A lone tryptophan, set just before a proline-rich loop, marked the binding site on the target, the nucleoside diphosphate kinase regulator from Verrucomicrobiota. A helical minibinder of 92 residues was mutated against it, each step starting from the best design so far, called the parent sequence. All structures and binding effects described here, however plausible, were computed rather than measured.

Target sequence: MNHNIIISDTDARRLRDLLEKAPRNGADELLNRLAGELDRAHIVPQAELPEDVVALGSTVELEDLEDGEVMTYTLTLPGEADASAGRISVLAPLGTGMLGYRVGDEFEWPVPTGTVKMRIRRKLS

Starting binder: SKIPKGRELVLAILNYLENPTKENIKLVARLAFIYGILPKQAQELIEKLKKAKTKEEKIEVIADFYREHPFVLGLTDEQVEEVIEYFKEYLN

Computed backbone of the complex, before any changes:
Amino acid sequence: MNHNIIISDTDARRLRDLLEKAPRNGADELLNRLAGELDRAHIVPQAELPEDVVALGSTVELEDLEDGEVMTYTLTLPGEADASAGRISVLAPLGTGMLGYRVGDEFEWPVPTGTVKMRIRRKLS
Amino acid sequence: SKIPKGRELVLAILNYLENPTKENIKLVARLAFIYGILPKQAQELIEKLKKAKTKEEKIEVIADFYREHPFVLGLTDEQVEEVIEYFKEYLN
């Protein structure tokens, strides 16, 4: 059961622009997932976005609840993704999974070996 | 010769095919997640590269992948061609 995610009006517009401009030739599943998150989102004015909410440009520590591994990621648009810098695309399942969640929230996503459970441990910026 | 943006996932797949360890497939999965390539898309690419018997066939598979996913990978048309040229040289 999903809870409501919180997205600023500014980020919602940027993400809808991304969805509108995307070619429909090979990314439909990813685009549909992100669109679904936006459809369920509680949209607030940018000035009212709580500081502990994960947004575009946020850097967070994620804890893998299965093995305790902590990884640091910055949530970005696709053109800014960079594995060596820990910059993860909002279209990636992990990126879509953490968008609009708050520090302390847990989420799940599928992987080839099962389901990964993650918790947003800290927001670093 | 310039290091092109977007080469990491395909390099990791080629390395996995040469040395199929748990560590190498985990790196492939992580890179796919970071760049937004779905597990089924990554598996399809692995299988196509495994089936490719010649350098030319591997280059065609790689070129098709980059031309099919430029938006998700965040690559311009020029960057797509740059990374394809990188792999033509890499596979020599």
């Amino acid at each position: 059961m999903n809870h409501n995610i919180i997205i600023s009006d500014t980020d919602a517009r940027r993400l809808r622009d991304l969805l509108e401009k995307a070619p429909r030739n090979g990314a439909d599943e990813l685009l549909n997932r992100l669109a679904g998150e936006l459809d369920r989102a509680h949209i607030v004015p940018q000035a009212e976005l709580p500081e502990d909410v994960v947004a575009l440009g946020s850097t967070v520590e994620l804890e893998d609840l299965e093995d305790g591994e902590v990884m640091t990621y910055t949530l970005t648009l696709p053109g800014e993704a960079d594995a060596s810098a820990g910059r993860i695309s909002v279209l990636a399942p992990l990126g879509t999974g953490m968008l609009g969640y708050r520090v302390g929230d847990e989420f799940e996503w599928p992987v080839p070996t099962g389901t990964v459970k993650m918790r947003i441990r800290r927001k670093l910026s | 010769s310039k290091i092109p943006k977007g080469r990491e996932l395909v390099l990791a797949i080629l390395n996995y095919l040469e040395n199929p360890t748990k560590e190498n497939i985990k790196l492939v999965a992580r890179l796919a997640f970071i760049y937004g390539i779905l597990p089924k898309q990554a598996q399809e690419l692995i299988e196509k590269l495994k089936k490719a018997k010649t350098k030319e066939e591997k280059i065609e598979v790689i070129a098709d992948f980059y031309r099919e996913h430029p938006f998700v990978l965040g690559l311009t048309d020029e960057q797509v061609e740059e990374v394809i040229e990188y792999f033509k040289e890499y596979l020599n």

At the outset, the binder's second helix presented Arg30, Phe33, Ile34 and Tyr35 to the target, while loop residues including Lys5, Leu38, Pro39 and Phe71 reached the surrounding surface.

Step 1 placed p.Phe33Ile and p.Tyr35Glu on the binder; predicted affinity increased greatly relative to the starting design. Phe33 had rested on target Pro93 and Val111, whereas Ile33 met Pro93, Trp109 and Val116 and formed a backbone hydrogen bond with Leu94. Glu35 retained only the tyrosine's packing against target Ala83. Nearby, binder Glu8 left the like-charged target Asp82 for Ala83 and Ser84. Removing bulky rings may have let the helix seat better, although this step could not divide the credit. Both mutations were carried forward.

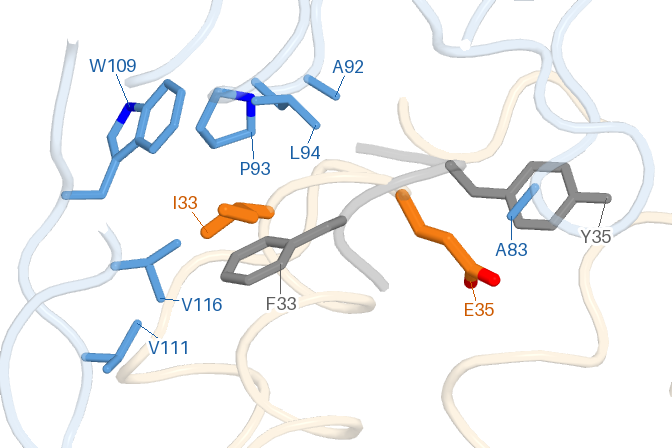
Mutations p.Phe33Ile and p.Tyr35Glu near target Ala83, Pro93, Leu94 and Trp109, with old side chains gray, new ones orange and target residues blue. These views use one predicted model apiece and draw its polar contacts as dashes; the description keeps to bonds found in a majority of the models.

In the p.Glu78Lys variant of step 2, predicted recognition of the target was better. Neither side chain at this helix 5 position made lasting contact with the target, so contacts did not explain the gain. The mutation joined the parent sequence.

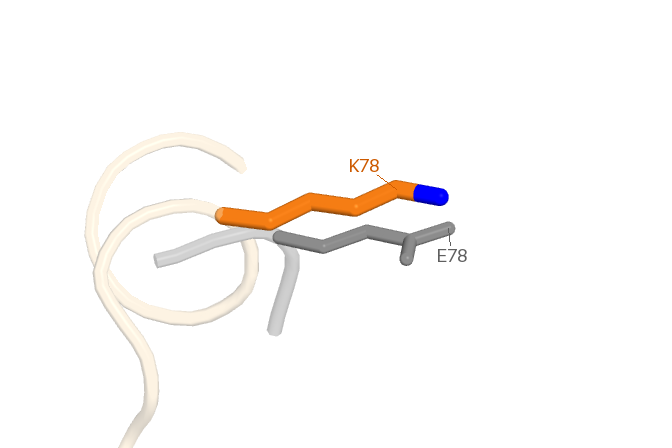
Mutation p.Glu78Lys, with no target residue near enough to draw.

Step 3 flagged p.Lys26Ile with p.Pro39Lys for a large predicted affinity loss. Lys26, in helix 2, had formed salt bridges with target Asp67 and Glu69, which an uncharged isoleucine could not replace. Lys39 lay against target Pro112, which the proline had only grazed, but binder Gln43 and Ile46 lost their hold on it. Either mutation could have been responsible, and neither was kept.

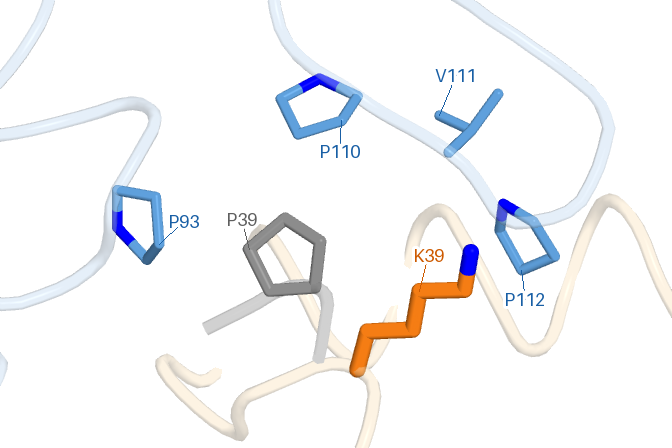
Mutation p.Pro39Lys beside target Pro93, Pro110, Val111 and Pro112.

Step 4 put p.Lys26Arg and p.Ile33Met on the binder; computed affinity decreased relative to the parent sequence. Arg26 still paired with target Asp67 but exchanged Glu69 for Asp64 and Glu66. Met33 preserved the backbone bond to target Leu94 while trading Pro93 for Val111. Conserving charge and hydrophobicity was apparently not enough, suggesting that shape mattered at one or both positions.

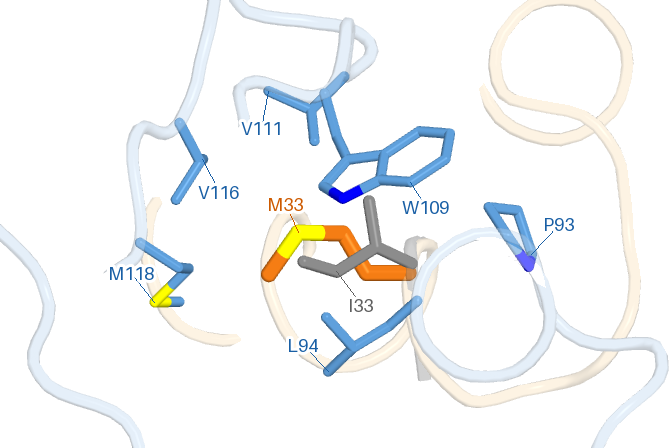
Mutation p.Ile33Met among target Pro93, Leu94, Trp109 and Val111.

In step 5, the variant with p.Lys5Phe and p.Glu8Asp showed poorer modelled recognition. Lys5 had hydrogen-bonded to the backbone of target Gly79 and Ala81, something a phenyl ring cannot do. In helix 1, the shorter Asp8 only brushed target Ser84, where glutamate had rested against both Ala83 and Ser84. Both mutations thus thinned the contact with one stretch of the target.

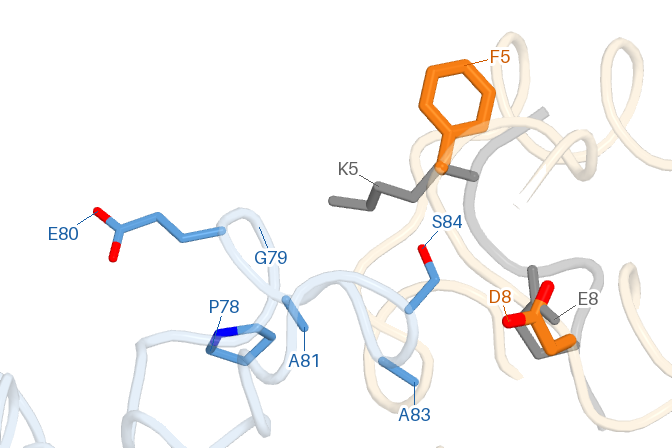
Mutations p.Lys5Phe and p.Glu8Asp beside target Gly79, Ala81, Ala83 and Ser84.

The flag on step 6, p.Lys26Leu with p.Ile33Phe, was a large expected loss of affinity. Leu26 gave up the salt bridges to target Asp67 and Glu69. Phe33 kept the isoleucine's hydrophobic partners but lacked the backbone bond to target Leu94, a reminder that a side-chain substitution can alter main-chain interactions.

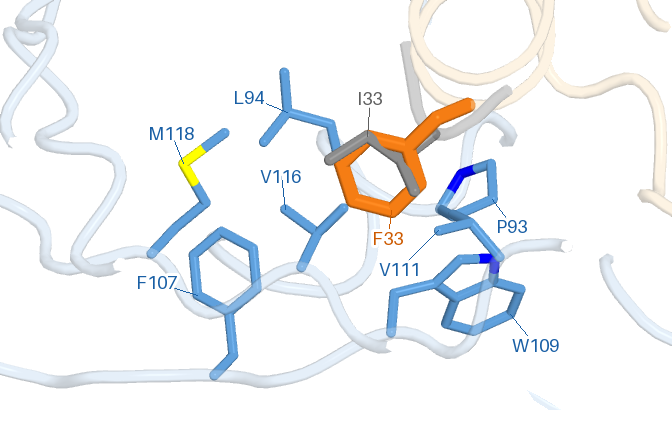
Mutation p.Ile33Phe among target Pro93, Leu94, Trp109 and Val116.

Step 7 introduced p.Lys5Trp and p.Lys26Leu; predicted affinity fell far below that of the parent sequence. The variant could not be placed reliably on the target, leaving its contacts unknown. Removing both lysines presumably cost the hydrogen bonds of one and the salt bridges of the other.

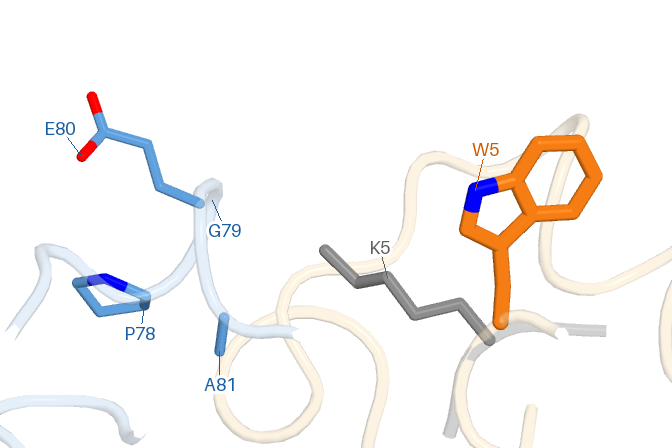
Mutation p.Lys5Trp near target Pro78, Gly79, Glu80 and Ala81.

With p.Lys26Glu and p.Leu38Glu in step 8, computed recognition was much poorer, and no dependable binding arrangement emerged. In the parent sequence, Lys26 had faced target Asp67 and Glu69, and Leu38 had leaned on target Glu29 and Leu30. Each mutation therefore put a negative charge toward an acidic surface, making repulsion a reasonable inference.

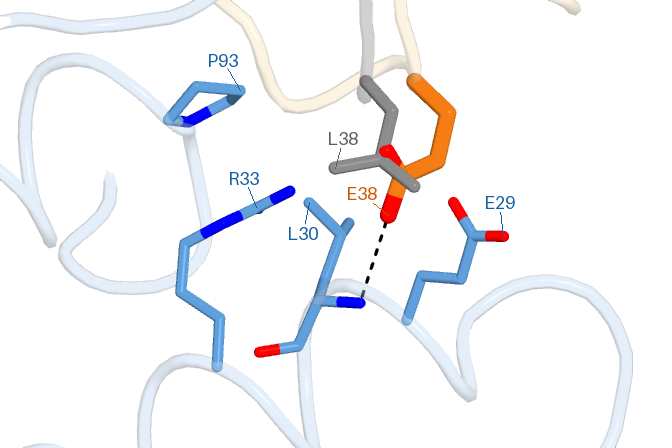
Mutation p.Leu38Glu near target Glu29, Leu30, Arg33 and Pro93.

Step 9 flagged p.Gln43Trp with p.Phe71Leu for a steep predicted affinity loss. Trp43, in helix 3, touched target Pro112 just as glutamine had. Phe71 had nestled among target Leu18, Lys21, Ala22, Pro23 and Leu91; leucine kept only Leu91 and shifted toward Ala27 and Leu31. Binder Ile33 also lost its backbone bond. The contacts pointed toward position 71, though the pair alone could not establish that.

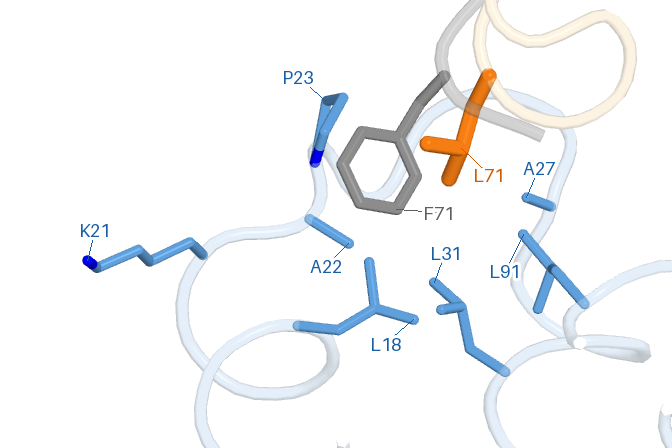
Mutation p.Phe71Leu among target Leu18, Ala22, Pro23, Leu31 and Leu91.

Step 10 brought p.Glu8His and p.Lys26Asn to the binder; modelled affinity decreased sharply relative to the parent sequence. The complex was too uncertain to show what replaced the contacts of Glu8 with target Ala83 and Ser84. Asparagine, short and neutral, could not in any case reproduce the salt bridges of Lys26.

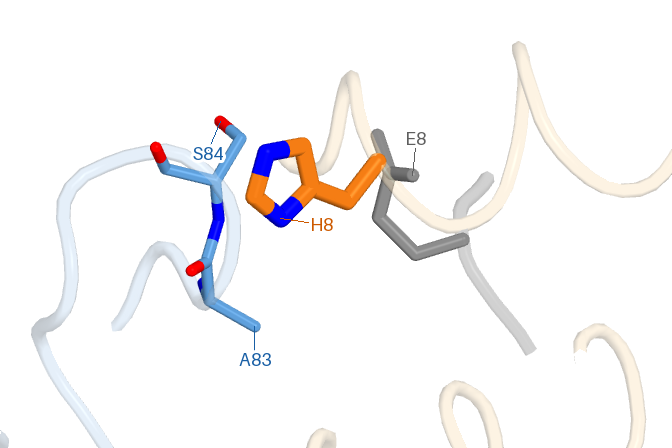
Mutation p.Glu8His beside target Ala83 and Ser84.

In the p.Leu38Glu variant of step 11, predicted recognition was far poorer. The leucine's contact with target Glu29 and Leu30 gave way to a carboxylate close to that of Glu29, and binder Gln43 and Ile46 came away from target Pro112. This mutation was damaging by itself, plausibly through charge repulsion.

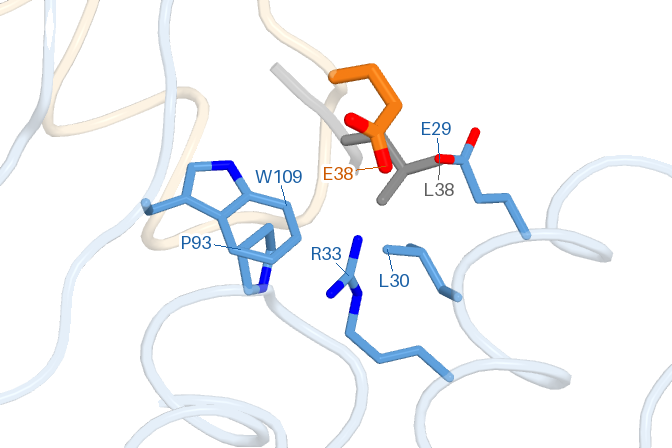
Mutation p.Leu38Glu with target Glu29, Leu30, Arg33 and Trp109.

The flag on p.Phe71Leu, tested alone in step 12, was a large computed loss of affinity. Leu71 reached target Ala22, Leu31 and Leu91 but no longer Leu18, Lys21 or Pro23. Farther off, binder Lys26 lost target Glu69, and Ile33 lost both target Pro93 and the bond to Leu94. The broad ring may have helped position the whole binder.

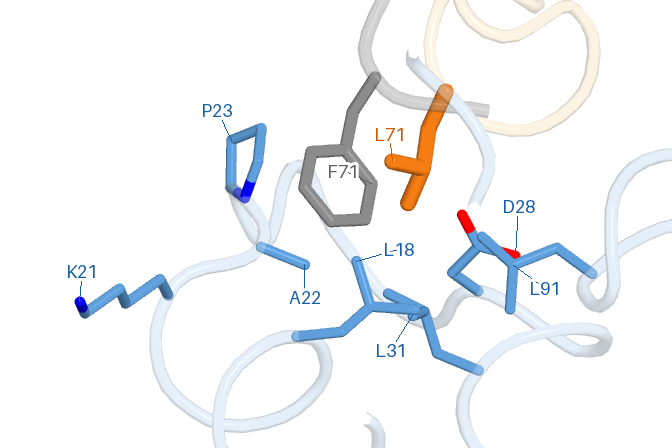
Mutation p.Phe71Leu with target Leu18, Lys21, Ala22, Pro23 and Leu91.

Step 13 combined p.Lys26Asn and p.Glu68Lys; expected affinity dropped greatly relative to the parent sequence. No trustworthy placement was found. Glu68, in helix 4, had lacked a stable partner, so removal of the Lys26 salt bridges seemed the likelier cause, although the charge reversal could have contributed.

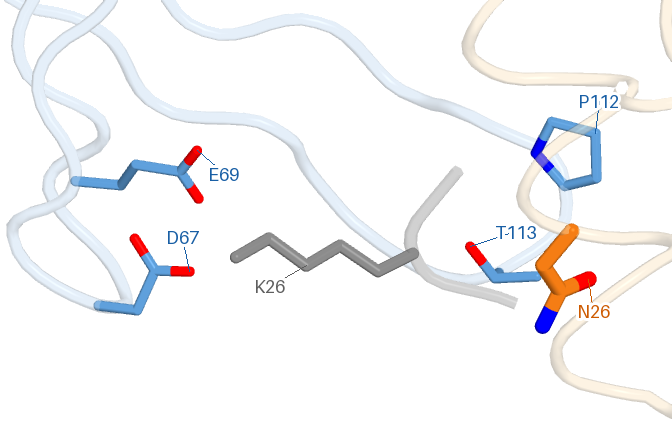
Mutation p.Lys26Asn, overlaid on the parent's pose, near target Asp67, Glu69, Pro112 and Thr113.

In the p.Phe71His variant of step 14, modelled recognition was much poorer, and the binder's position was unresolved. Histidine is aromatic but smaller and more polar than phenylalanine, and it probably suited the largely nonpolar patch around target Leu18 and Leu91 badly.

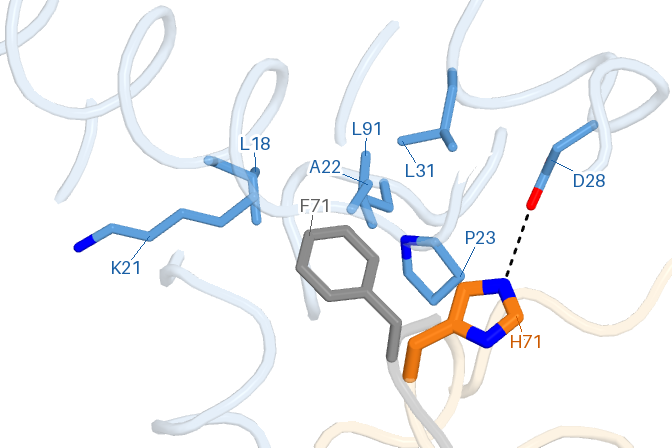
Mutation p.Phe71His among target Leu18, Ala22, Pro23 and Leu91.

Step 15 flagged p.Ala32Gly with p.Leu38Val for a predicted affinity gain. In helix 2, Ala32 had skimmed target Pro93 and Pro112, and glycine skimmed only Pro93. Val38 withdrew from target Glu29 and Leu30 and just reached Pro93. Elsewhere, binder Ile25 gained target Pro112 and binder Lys40 gained Pro110, while Ile33 lost target Pro93 and Val116. The smaller residues may have let the binder settle toward the proline-rich loop, though neither was tested alone. Both entered the parent sequence.

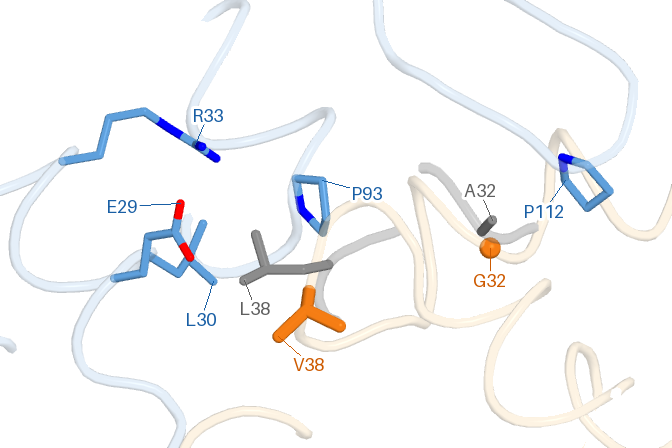
Mutations p.Ala32Gly and p.Leu38Val near target Glu29, Leu30, Pro93 and Pro112.

Step 16 placed p.Ile33Phe alone on the binder; predicted affinity decreased greatly relative to the new parent sequence. The ring spread across target Pro93, Trp109, Val111 and Val116, but the backbone bond to Leu94 disappeared, as did the bridge from binder Lys26 to target Glu69. Wider hydrophobic contact did not compensate, perhaps because the extra bulk displaced the helix.

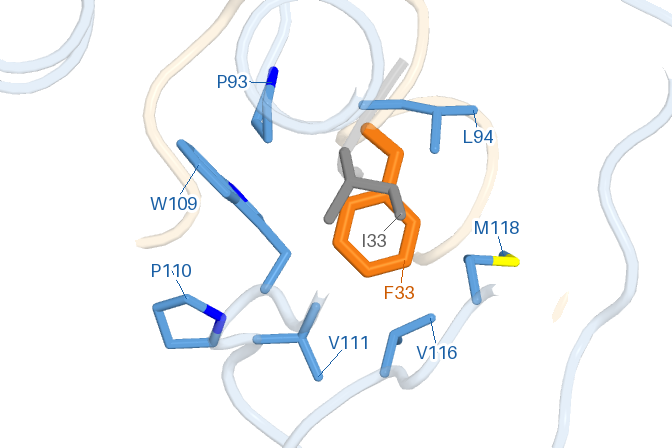
Mutation p.Ile33Phe with target Pro93, Leu94, Trp109, Val111 and Val116.

With p.Arg30Gln and p.Glu68Ala in step 17, computed recognition was far poorer. Arg30 had formed a salt bridge with target Glu69 and lain against Met71, whereas neutral glutamine scarcely reached either. Ala68 lacked the hydrogen bond that the Glu68 backbone made to target Asn25 in this parent sequence. The two losses could not be weighed separately.

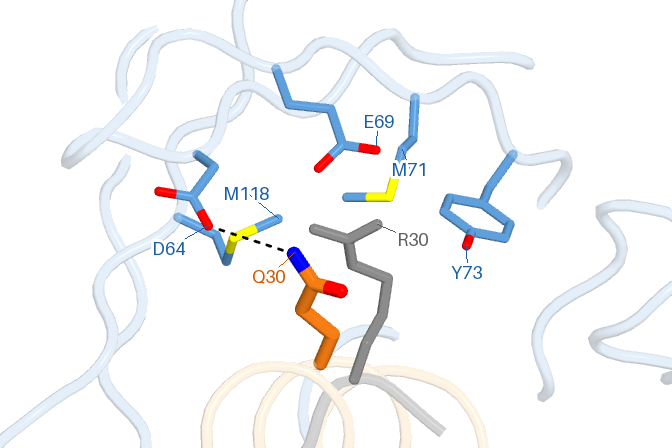
Mutation p.Arg30Gln near target Glu69, Met71 and Met118.

The flag on step 18, p.Arg30Lys with p.Ile34Ala, was a large predicted affinity loss. Lys30 maintained the contacts with target Glu69 and Met71, although binder Lys26 switched from Glu69 to Asp64. Ile34 had filled the space among target Tyr73, Ala83, Ile88 and Leu94, and alanine reached only Ile88. Lost hydrophobic packing was a likely explanation, but it was not isolated.

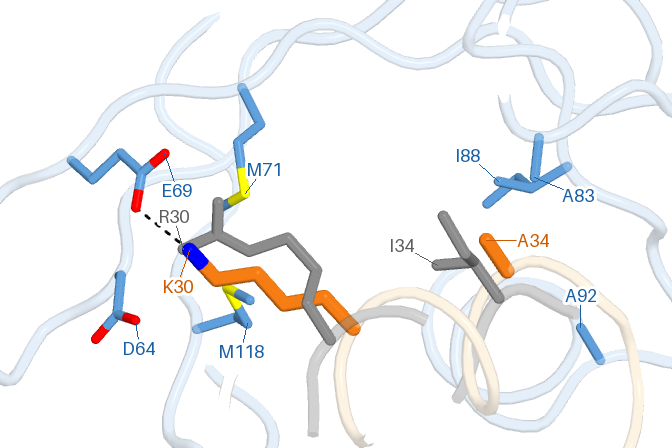
Mutations p.Arg30Lys and p.Ile34Ala near target Glu69, Met71, Ala83 and Ile88.

Step 19 introduced p.Phe71Tyr and p.Leu73Gln; modelled affinity decreased steeply relative to the parent sequence. Tyr71 kept the ring's partners except target Lys21 and added a hydrogen bond to the Leu18 backbone. In the same loop, Gln73 lost the leucine's faint contact with target Pro78. Binder Lys40 and Ile46 also left the proline-rich loop. The local changes were modest and did not readily explain so large an effect.

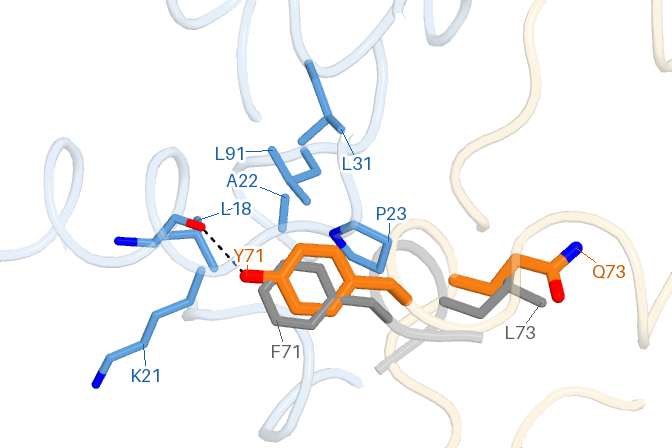
Mutations p.Phe71Tyr and p.Leu73Gln with target Leu18, Lys21, Pro23 and Leu91.

The best design was therefore that of step 15, predicted to bind far better than the start. It carried p.Ala32Gly, p.Phe33Ile, p.Tyr35Glu, p.Leu38Val and p.Glu78Lys.

Final binder: SKIPKGRELVLAILNYLENPTKENIKLVARLGIIEGIVPKQAQELIEKLKKAKTKEEKIEVIADFYREHPFVLGLTDKQVEEVIEYFKEYLN

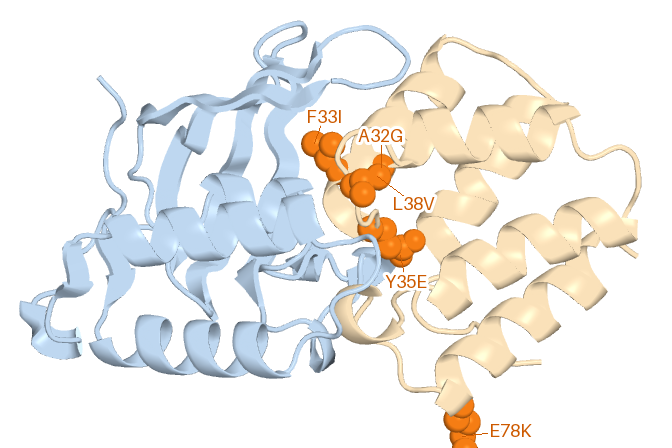
The final complex, with the target pale blue, the binder pale orange and side chains differing from the start as orange spheres.

Taken together, the predictions favored a binder whose second helix offered both positive charge and compact hydrophobic groups. Lys26 and Arg30 met the acidic patch at target Asp67 and Glu69; every replacement fared worse, though always alongside another mutation. Ile33 fitted against target Trp109 while allowing a backbone bond to Leu94, and Ile34 occupied the space by target Tyr73 and Ile88. Outside that helix, position 71 was best served by phenylalanine, a broad nonpolar ring against target Leu18, Pro23 and Leu91. Binder Lys5 and Glu8 supplied supporting contacts, and helix 3 rested on target Pro112.

The predictions also favored the smaller Gly32 and Val38 as a pair, Glu35 in company with Ile33, and Lys78 for no visible structural reason. They argued against removing the positive charges at 26 and 30, shrinking position 34, putting an aromatic ring at 33, using a smaller or more polar residue at 71, or placing an acid at 38 beside target Glu29.